# An antibody Fv against the toxin RelE

The target is the addiction module toxin RelE from candidate phyla bacteria, or possibly one domain of it. The site comprises its N-terminal segment and two neighbouring helical patches.

Target sequence: MIRVFTIQYHPGAIKDLKKISIQWQVKIKRAIKDLCSNPYRGKKLQGELDNLYAIRIWPYRVIYKIHKQEIKIIILHIGHRQGVYS

Starting Fv: VH: QVQLQQSGGGSVKPGGSLKLSCSASGFTSSYFVESWVRQTPEKRLEWVASMMSDGNTNYPDTVKGRFTISRDTVKNIVYLQMSSLRSEDTAMYYCVRVEGYRDYWGQGTTVTVSS VL: DVLLTQTPLSLPVSLGEQASISCRSSQSLQASDGYNNFEWYLQKPGQSPKLLIYKISSRASGVPDRFSGSGSGTDFTLKISRVEAEDLGIYYCFQVLNGLGTFGGGTKLEIK

Predicted starting complex, target first:
């Protein structure tokens, strides 16, 4: 059947979200929910860890990991563009 | 426990319309897909509509523009509106709810399109 | 459109024998990241279809280990190591590509 991914928030991402205004929290949560049907629409990130992706809700970015075996997305970081990449 | 109860089937002439209903109860996830699957008299299975929990819909070309999946979120009823019906639409129609790798199927309802 | 071709259409077996069902896709089903949404369903007489195998080779809850799935790309196989009477019915393969799902034509497993 057609299936959707479930969303889990890493504790760090929950803290990140609480620092953001409520108006932006609503917009960011909607963009995250939209990943449930196609998590691969985000930009794949280069780095040491595989399956890291980002979506933009300007001026914010959401960094997440796809666990394809469990049909699960883990939201890792949410922040302003200047502070999300290291 | 998820339970799906179907209604709204019947017989119509070609070019007619019919609306199928699927009442859902006992679901535990906000991440799901609702689908309609039909089984022809020859026992072929065909997926004909899906709706994500966010309302996003998809259809195969065979029914696109003729079939519409919709939902009453207050009553938890999923509909399949069928129009411009053809004899090849004659089938047993199942509603299906998917929560991860748990699939729940309704009992099926028969649609017959004949002159 | 993705076409799934199952062979054979009818598979007569004796109880305790091995059965093998083939499903071939008209397009490669491998996602660029290796995600596979290829499934097998069993419909027993008088019942709705039930999920048997997901992600090519993972057994759904309650499915005995005599059922195994394999394959990649365009060629997929379901095997039953020792057929029991409760295994009789119609087997369907199923795939999803770009949000569009298709079933194979079915294989009827029946007693010789």
């Amino acid at each position: 059947m057609i299936r959707v991914f479930t969303i889990q928030y890493h504790p760090g991402a929950i803290k990140d979200l609480k620092k953001i205004s409520i108006q932006w929290q609503v917009k960011i949560k909607r963009a995250i929910k939209d990943l449930c049907s196609n998590p691969y629409r985000g930009k794949k990130l280069q780095g040491e860890l595989d399956n890291l992706y980002a979506i933009r809700i300007w001026p914010y970015r959401v960094i997440y990991k796809i666990h394809k075996q469990e049909i699960k997305i883990i939201i890792l970081h949410i922040g302003h563009r200047q502070g999300v990449y290291s | 426990q998820v339970q799906l109860q179907q209604s709204g089937g019947g017989s119509v002439k070609p070019g007619g319309s019919l609306k199928l209903s699927c009442s859902a109860s006992g679901f535990t996830s906000s991440y799901f897909v609702e689908s309609w699957v039909r089984q022809t008299p020859e026992k072929r299975l065909e997926w004909v509509a899906s709706m994500m929990s966010d309302g996003n819909t998809n259809y195969p070309d065979t029914v696109k523009g003729r079939f519409t999946i919709s939902r009453d979120t207050v009553k938890n009823i999923v509909y399949l509106q069928m129009s411009s019906l053809r004899s090849e639409d004659t089938a047993m129609y199942y509603c299906v709810r998917v929560e991860g790798y748990r699939d729940y199927w309704g009992q099926g309802t028969t649609v017959t399109v004949s002159s | 459109d993705v076409l799934l071709t199952q062979t054979p259409l009818s598979l007569p077996v004796s109880l305790g024998e091995q059965a093998s069902i083939s499903c071939r896709s008209s397009q490669s089903l491998q996602a660029s990241d290796g995600y596979n949404n290829f499934e097998w369903y069993l419909q027993k007489p008088g019942q709705s279809p039930k999920l048997l195998i997901y992600k090519i080779s993972s057994r759904a809850s309650g499915v005995p280990d005599r059922f195994s799935g394999s394959g990649s790309g365009t060629d997929f196989t379901l095997k039953i190591s020792r057929v029991e009477a409760e295994d009789l019915g119609i087997y369907y393969c199923f795939q999803v590509l770009n949000g569009l799902g298709t079933f194979g034509g079915g294989t009827k497993l029946e007693i010789k």

Every structure and effect described here is a prediction, with no binding measurement behind it. HC and LC mark the antibody's heavy and light chains, each numbered sequentially; residues without either label belong to the target.

In the starting model, Met1 and Ile2 lie between the two antibody chains, while Arg3 forms salt bridges with HC Asp103 and LC Glu39. The HC loops reach toward Cys36 and Ser37, and the LC loops toward Lys68 and Gln69. Each mutant is compared with the baseline, the best design up to that point.

## The CDR1 loops and their neighbours

The first mutant combines HC Tyr31 to Phe with HC Ser50 to Asn, and is predicted to be tolerated, with no real gain. HC Phe31, in CDR-H1, keeps the packing on Thr6, Ile7 and Cys36, and HC Asn50, in CDR-H2, still lies against Ile2. The tyrosine hydroxyl therefore looks dispensable, at least in this pairing. The baseline stays.

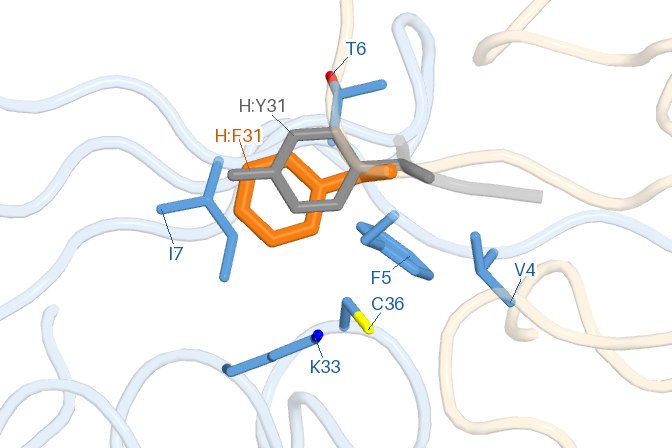
HC Tyr31 to Phe near Thr6, Ile7 and Cys36, with the old side chain gray, the new one orange and target residues blue. These views use one predicted model apiece and draw its polar contacts as dashes; only those that persist from model to model count as bonds in the text.

LC Asn37 to Tyr gives a better predicted binder and becomes the baseline. Neither side chain holds a steady contact with the target from this CDR-L1 position. The gains are elsewhere: HC Tyr31 reaches Lys33, HC Asp54 hydrogen-bonds to Ser37, and HC Val96 packs against Met1. The effect is presumably indirect, and the contacts do not show how it arises.

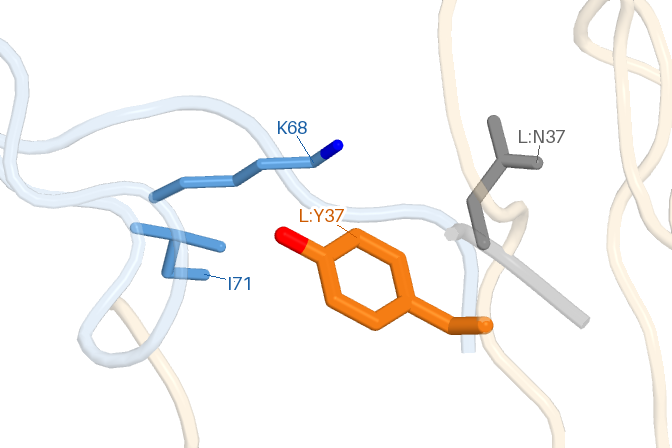
LC Asn37 to Tyr, with Lys68 and Ile71.

With HC Val33 to Phe and HC Tyr101 to Trp together, the modelled interface deteriorates. In the baseline, HC Val33 lies against Ile2, Arg3 and Val4, and HC Tyr101, in CDR-H3, against Arg3 and Ile71. The mutant cannot be placed reliably on the target. Two larger rings may crowd the N-terminal segment, though either could be responsible alone.

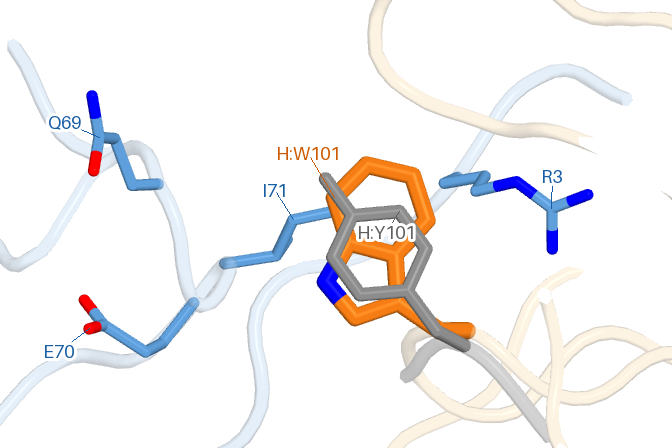
HC Tyr101 to Trp, with Arg3, Gln69, Glu70 and Ile71.

LC Gly34 to Glu performs about like the baseline in silico and is not kept. Neither residue makes a lasting contact from this part of CDR-L1, so the added carboxylate probably just faces solvent.

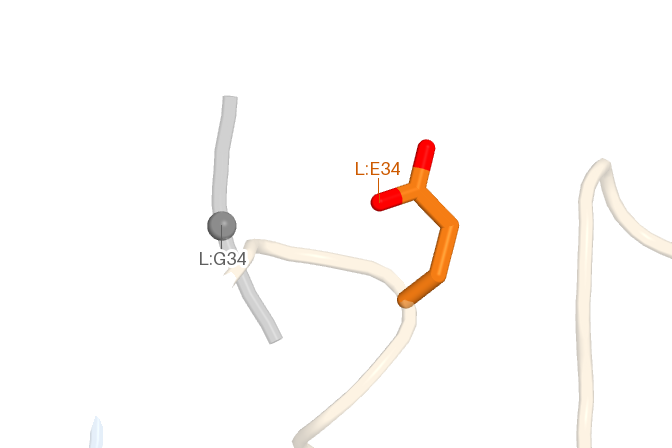
LC Gly34 to Glu, with the old binder laid onto the new pose and no target residue near enough to draw.

HC Tyr31 to Met is a predicted loss. The tyrosine covers Thr6, Ile7, Lys33 and Cys36, whereas the mutant has no dependable binding mode. Since Phe was tolerated earlier, this patch seems to prefer a flat, rigid ring to a flexible hydrophobic chain.

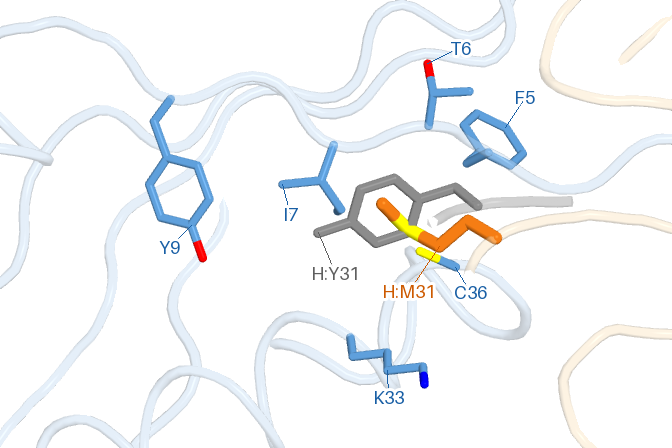
HC Tyr31 to Met, with Thr6, Ile7, Lys33 and Cys36.

The mutant carrying HC Ser30 to Glu and HC Val33 to Leu outperforms the baseline in silico, and both mutations are carried forward. HC Glu30 only grazes Lys33, as the serine did, although opposite charges could attract at a distance. HC Leu33 keeps Ile2 and Val4 but gives up Arg3. A slightly longer aliphatic side chain may suit that hydrophobic pair, but the two contributions cannot be separated.

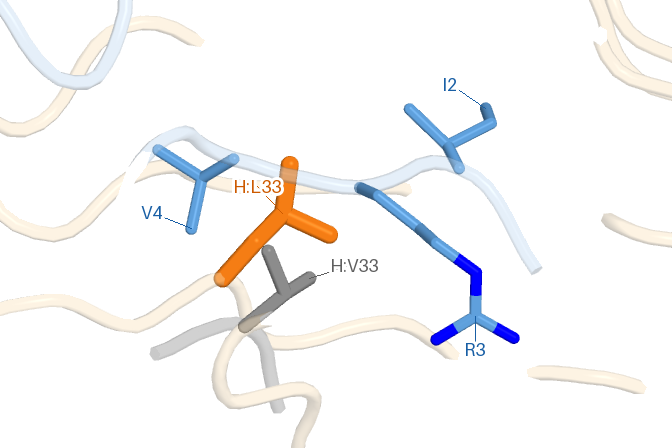
HC Val33 to Leu, with Ile2, Arg3 and Val4.

## CDR-H3 and the cleft between the chains

Pairing HC Met52 to Glu with HC Asp103 to Ala produces a much poorer predicted binder. HC Met52, in CDR-H2, rests against Ser37 in the baseline, and HC Asp103, in CDR-H3, pairs with Arg3. The mutant has no convincing pose. It both puts a charge on a packing surface and removes a salt bridge, and either might be costly.

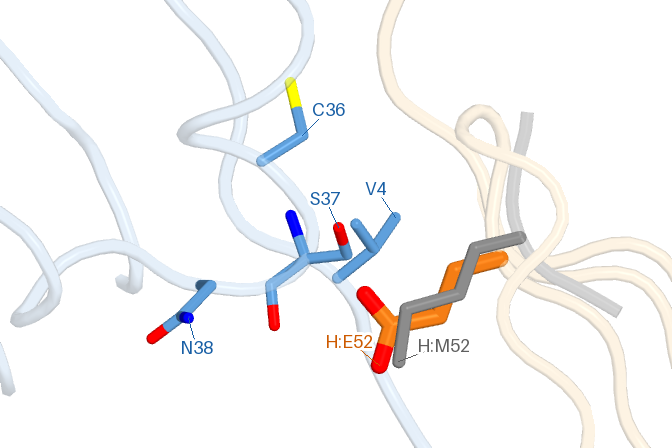
HC Met52 to Glu, laid onto the earlier design's pose, with Val4, Cys36, Ser37 and Asn38.

LC Gly101 to Gln underperforms in silico. Glycine at this CDR-L3 position only brushes Ile2, while glutamine packs against it and hydrogen-bonds to its backbone. However, the framework residue HC Trp47 loses its own contact with Ile2. The new side chain may be displacing a better hydrophobic partner, so the added contacts bring no net benefit.

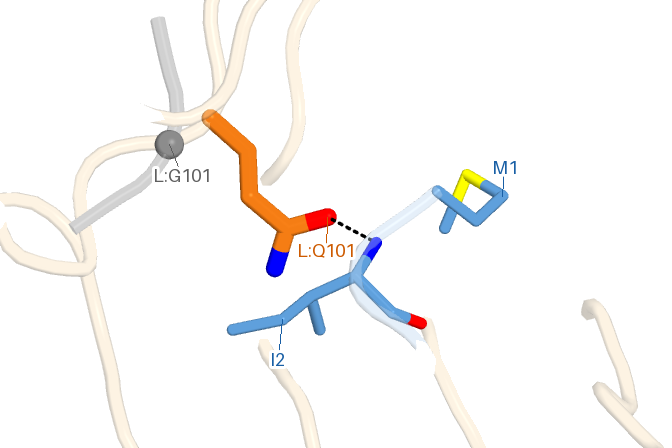
LC Gly101 to Gln, with Met1 and Ile2.

HC Asp103 to Phe, made alone, is predicted to be severely damaging. A neutral ring cannot replace the salt bridge to Arg3, and the complex no longer settles into a reliable arrangement. Arg3 probably needs this countercharge, although the ring's bulk may add to the cost.

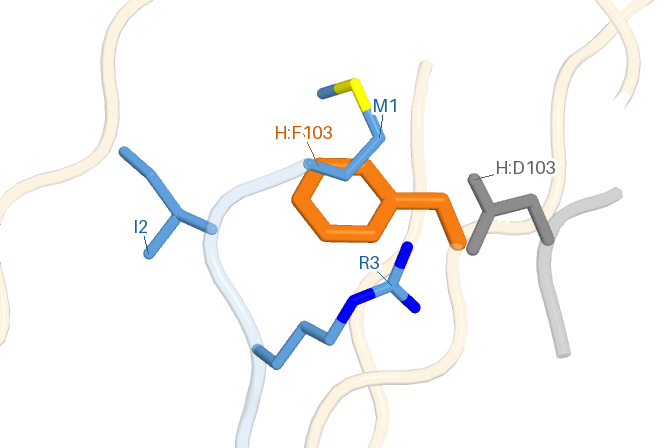
HC Asp103 to Phe, laid onto the earlier design's pose, with Met1, Ile2 and Arg3.

HC Tyr101 to Pro is a predicted gain and joins the baseline. The tyrosine by now touches Arg3, Glu70 and Ile71, and proline keeps only the latter two. Nearby, LC Tyr54 gains packing on Ile71 and LC Ser58 a hydrogen bond to Gln69. A compact residue may let this helical patch approach the LC, and proline may also stiffen CDR-H3.

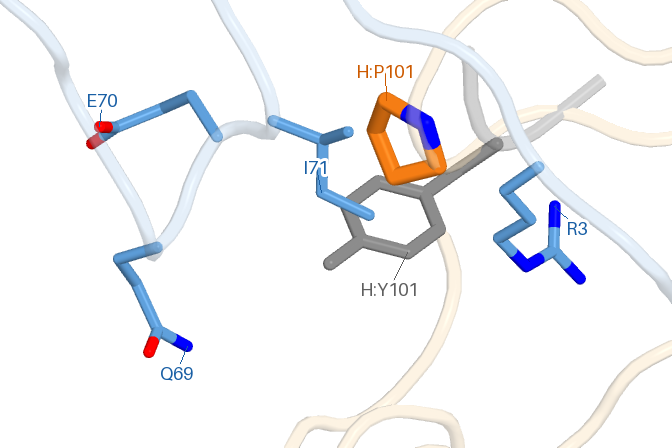
HC Tyr101 to Pro, with Arg3, Gln69, Glu70 and Ile71.

For HC Glu99 to Leu, the modelled interface deteriorates sharply. The CDR-H3 glutamate only skims Val4 and Thr6, and leucine skims Thr6 alone. HC Tyr31 loses its packing on Thr6, while HC Asp103 gains a contact with Met1. These small shifts hardly explain so large a loss; perhaps the glutamate supports the loop's shape.

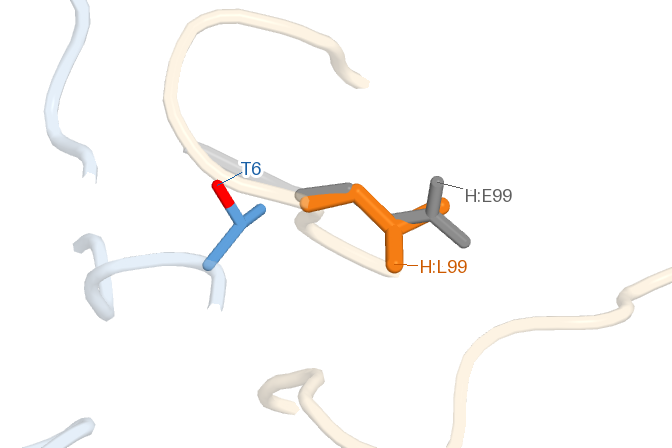
HC Glu99 to Leu, with Thr6.

HC Val98 to Leu together with HC Asp103 to Trp brings a large predicted loss. In the baseline, HC Val98 fits against Met1 and Arg3, close to the salt bridge. The mutant, which cannot be positioned with confidence, enlarges both side chains and again removes the acid. That last change could be enough, so the leucine cannot be judged separately.

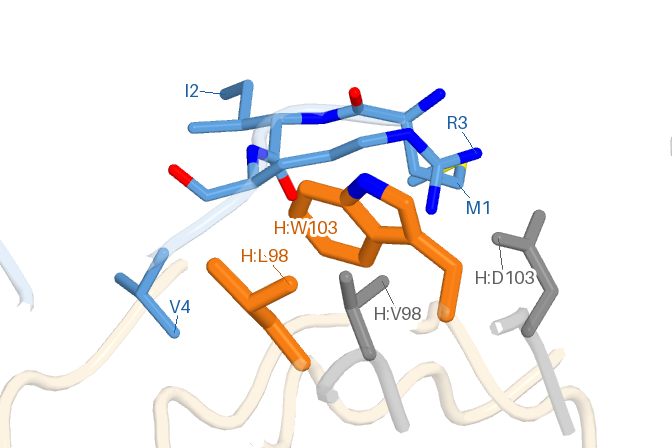
HC Val98 to Leu and HC Asp103 to Trp, laid onto the earlier design's pose, with Met1, Ile2, Arg3 and Val4.

HC Ser35 to Phe makes a poorer predicted binder. Serine, at the end of CDR-H1, scarcely reaches Met1, whereas the ring packs against both Met1 and Ile2. HC Leu33 also picks up Arg3, and LC Phe103 picks up Met1. But HC Trp47 loses Ile2 and HC Met52 loses Ser37, suggesting that the extra bulk shifts the target out of its seat.

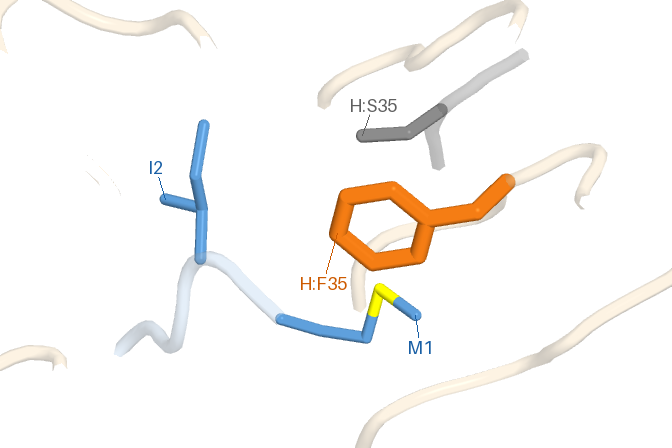
HC Ser35 to Phe, with Met1 and Ile2.

The combination of HC Ser35 to Met and HC Pro101 to His underperforms by a wide margin in silico. No trustworthy pose emerges. Methionine again adds bulk beside Met1, and histidine replaces the proline that lay against Glu70 and Ile71. Both positions plausibly prefer compact residues, but the loss cannot be apportioned.

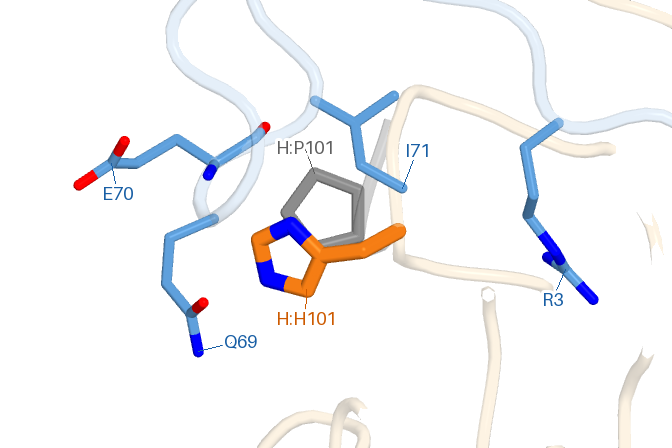
HC Pro101 to His, with Arg3, Gln69, Glu70 and Ile71.

HC Asp103 to Tyr with LC Gly101 to Thr is predicted to be highly damaging, and leaves the binding mode undefined. Tyrosine offers Arg3 a hydroxyl but no charge, and threonine adds a branched side chain where glycine left room beside Ile2. The result matches the other mutants lacking HC Asp103, so it says little about the threonine.

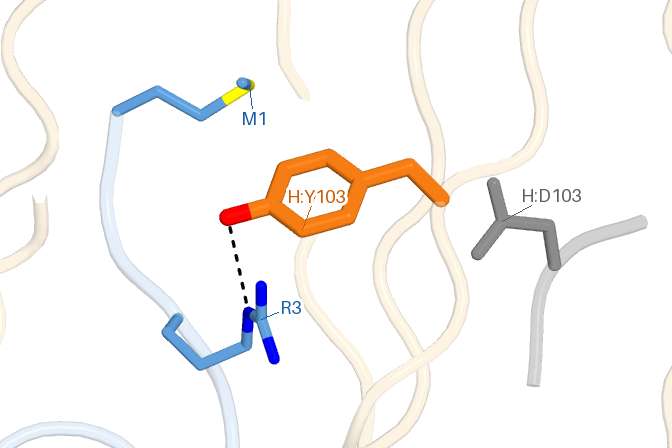
HC Asp103 to Tyr, with Met1 and Arg3.

## CDR-L1 and CDR-L3

LC Gly34 to Glu, now made in the current baseline, leaves predicted binding essentially unchanged. Glycine still has no steady partner, but this time the glutamate packs against Tyr40 and forms a salt bridge with Lys68. An exposed ion pair may only repay the cost of shedding water and ordering two long side chains. Glycine stays.

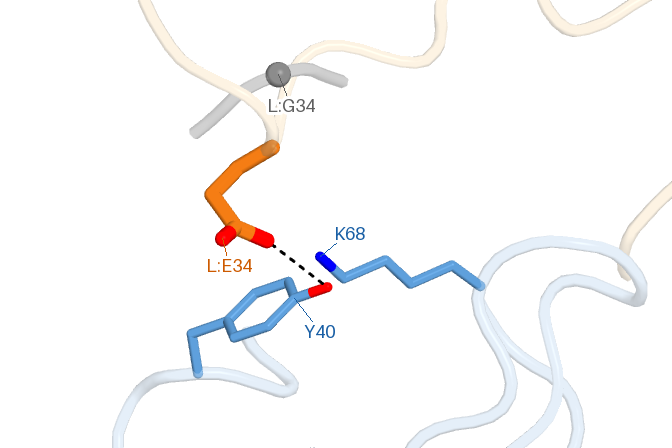
LC Gly34 to Glu, with Tyr40 and Lys68.

With LC Tyr35 to His and LC Phe94 to Trp, the modelled interface improves, and both are kept. LC Tyr35 has no steady contact in this baseline, while the smaller histidine packs against Phe5. LC Trp94, in CDR-L3, preserves the packing on Met1 and adds a hydrogen bond to its backbone, something the phenyl ring cannot offer. LC Lys55 also gains packing on Gln69 and Ile71. Either mutation, or both, could account for the gain.

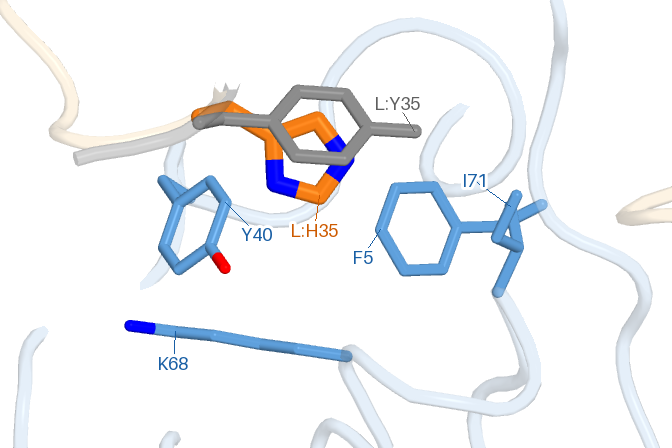
LC Tyr35 to His, with Phe5, Tyr40, Lys68 and Ile71.

## What RelE wants from a binder

The best design carries HC Glu30, HC Leu33, HC Pro101, LC His35, LC Tyr37 and LC Trp94. It is a far better predicted binder than the starting Fv, although confidence in its modelled interface is only moderate.

Final Fv: VH: QVQLQQSGGGSVKPGGSLKLSCSASGFTSEYFLESWVRQTPEKRLEWVASMMSDGNTNYPDTVKGRFTISRDTVKNIVYLQMSSLRSEDTAMYYCVRVEGPRDYWGQGTTVTVSS VL: DVLLTQTPLSLPVSLGEQASISCRSSQSLQASDGHNYFEWYLQKPGQSPKLLIYKISSRASGVPDRFSGSGSGTDFTLKISRVEAEDLGIYYCWQVLNGLGTFGGGTKLEIK

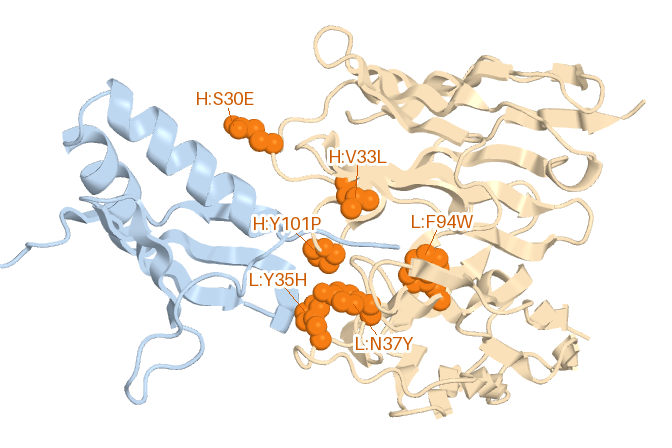
The whole final complex, with the target pale blue, the binder pale orange and side chains that differ from the start as orange spheres.

The predictions favor a snug hydrophobic cleft for the target's N-terminus. HC Val37, HC Val98, HC Trp105 and LC Trp94 surround Met1, whose backbone hydrogen-bonds with LC Glu39, LC Tyr41 and LC Trp94. HC Leu33, HC Trp47 and LC Val96 hold Ile2. Arg3 wants acidic partners, here HC Asp103 and LC Glu39, supported by hydrogen bonds from LC Tyr41 and the HC Gly100 backbone.

On the flanks, the models favor an aromatic ring at HC position 31 over Thr6, Ile7 and Cys36. They also favor a compact proline at HC position 101 against Glu70 and Ile71, with LC Tyr54, LC Lys55 and LC Ser58 engaging the same helical patch. LC Tyr37 helps without a steady contact of its own.

The changes to avoid are removing the acid at HC position 103, replacing HC Glu99 with leucine, and adding bulk at HC Ser35 or LC Gly101. New contacts bring little predicted benefit when they sit at the exposed rim, and can be costly when they displace the packing already around Ile2.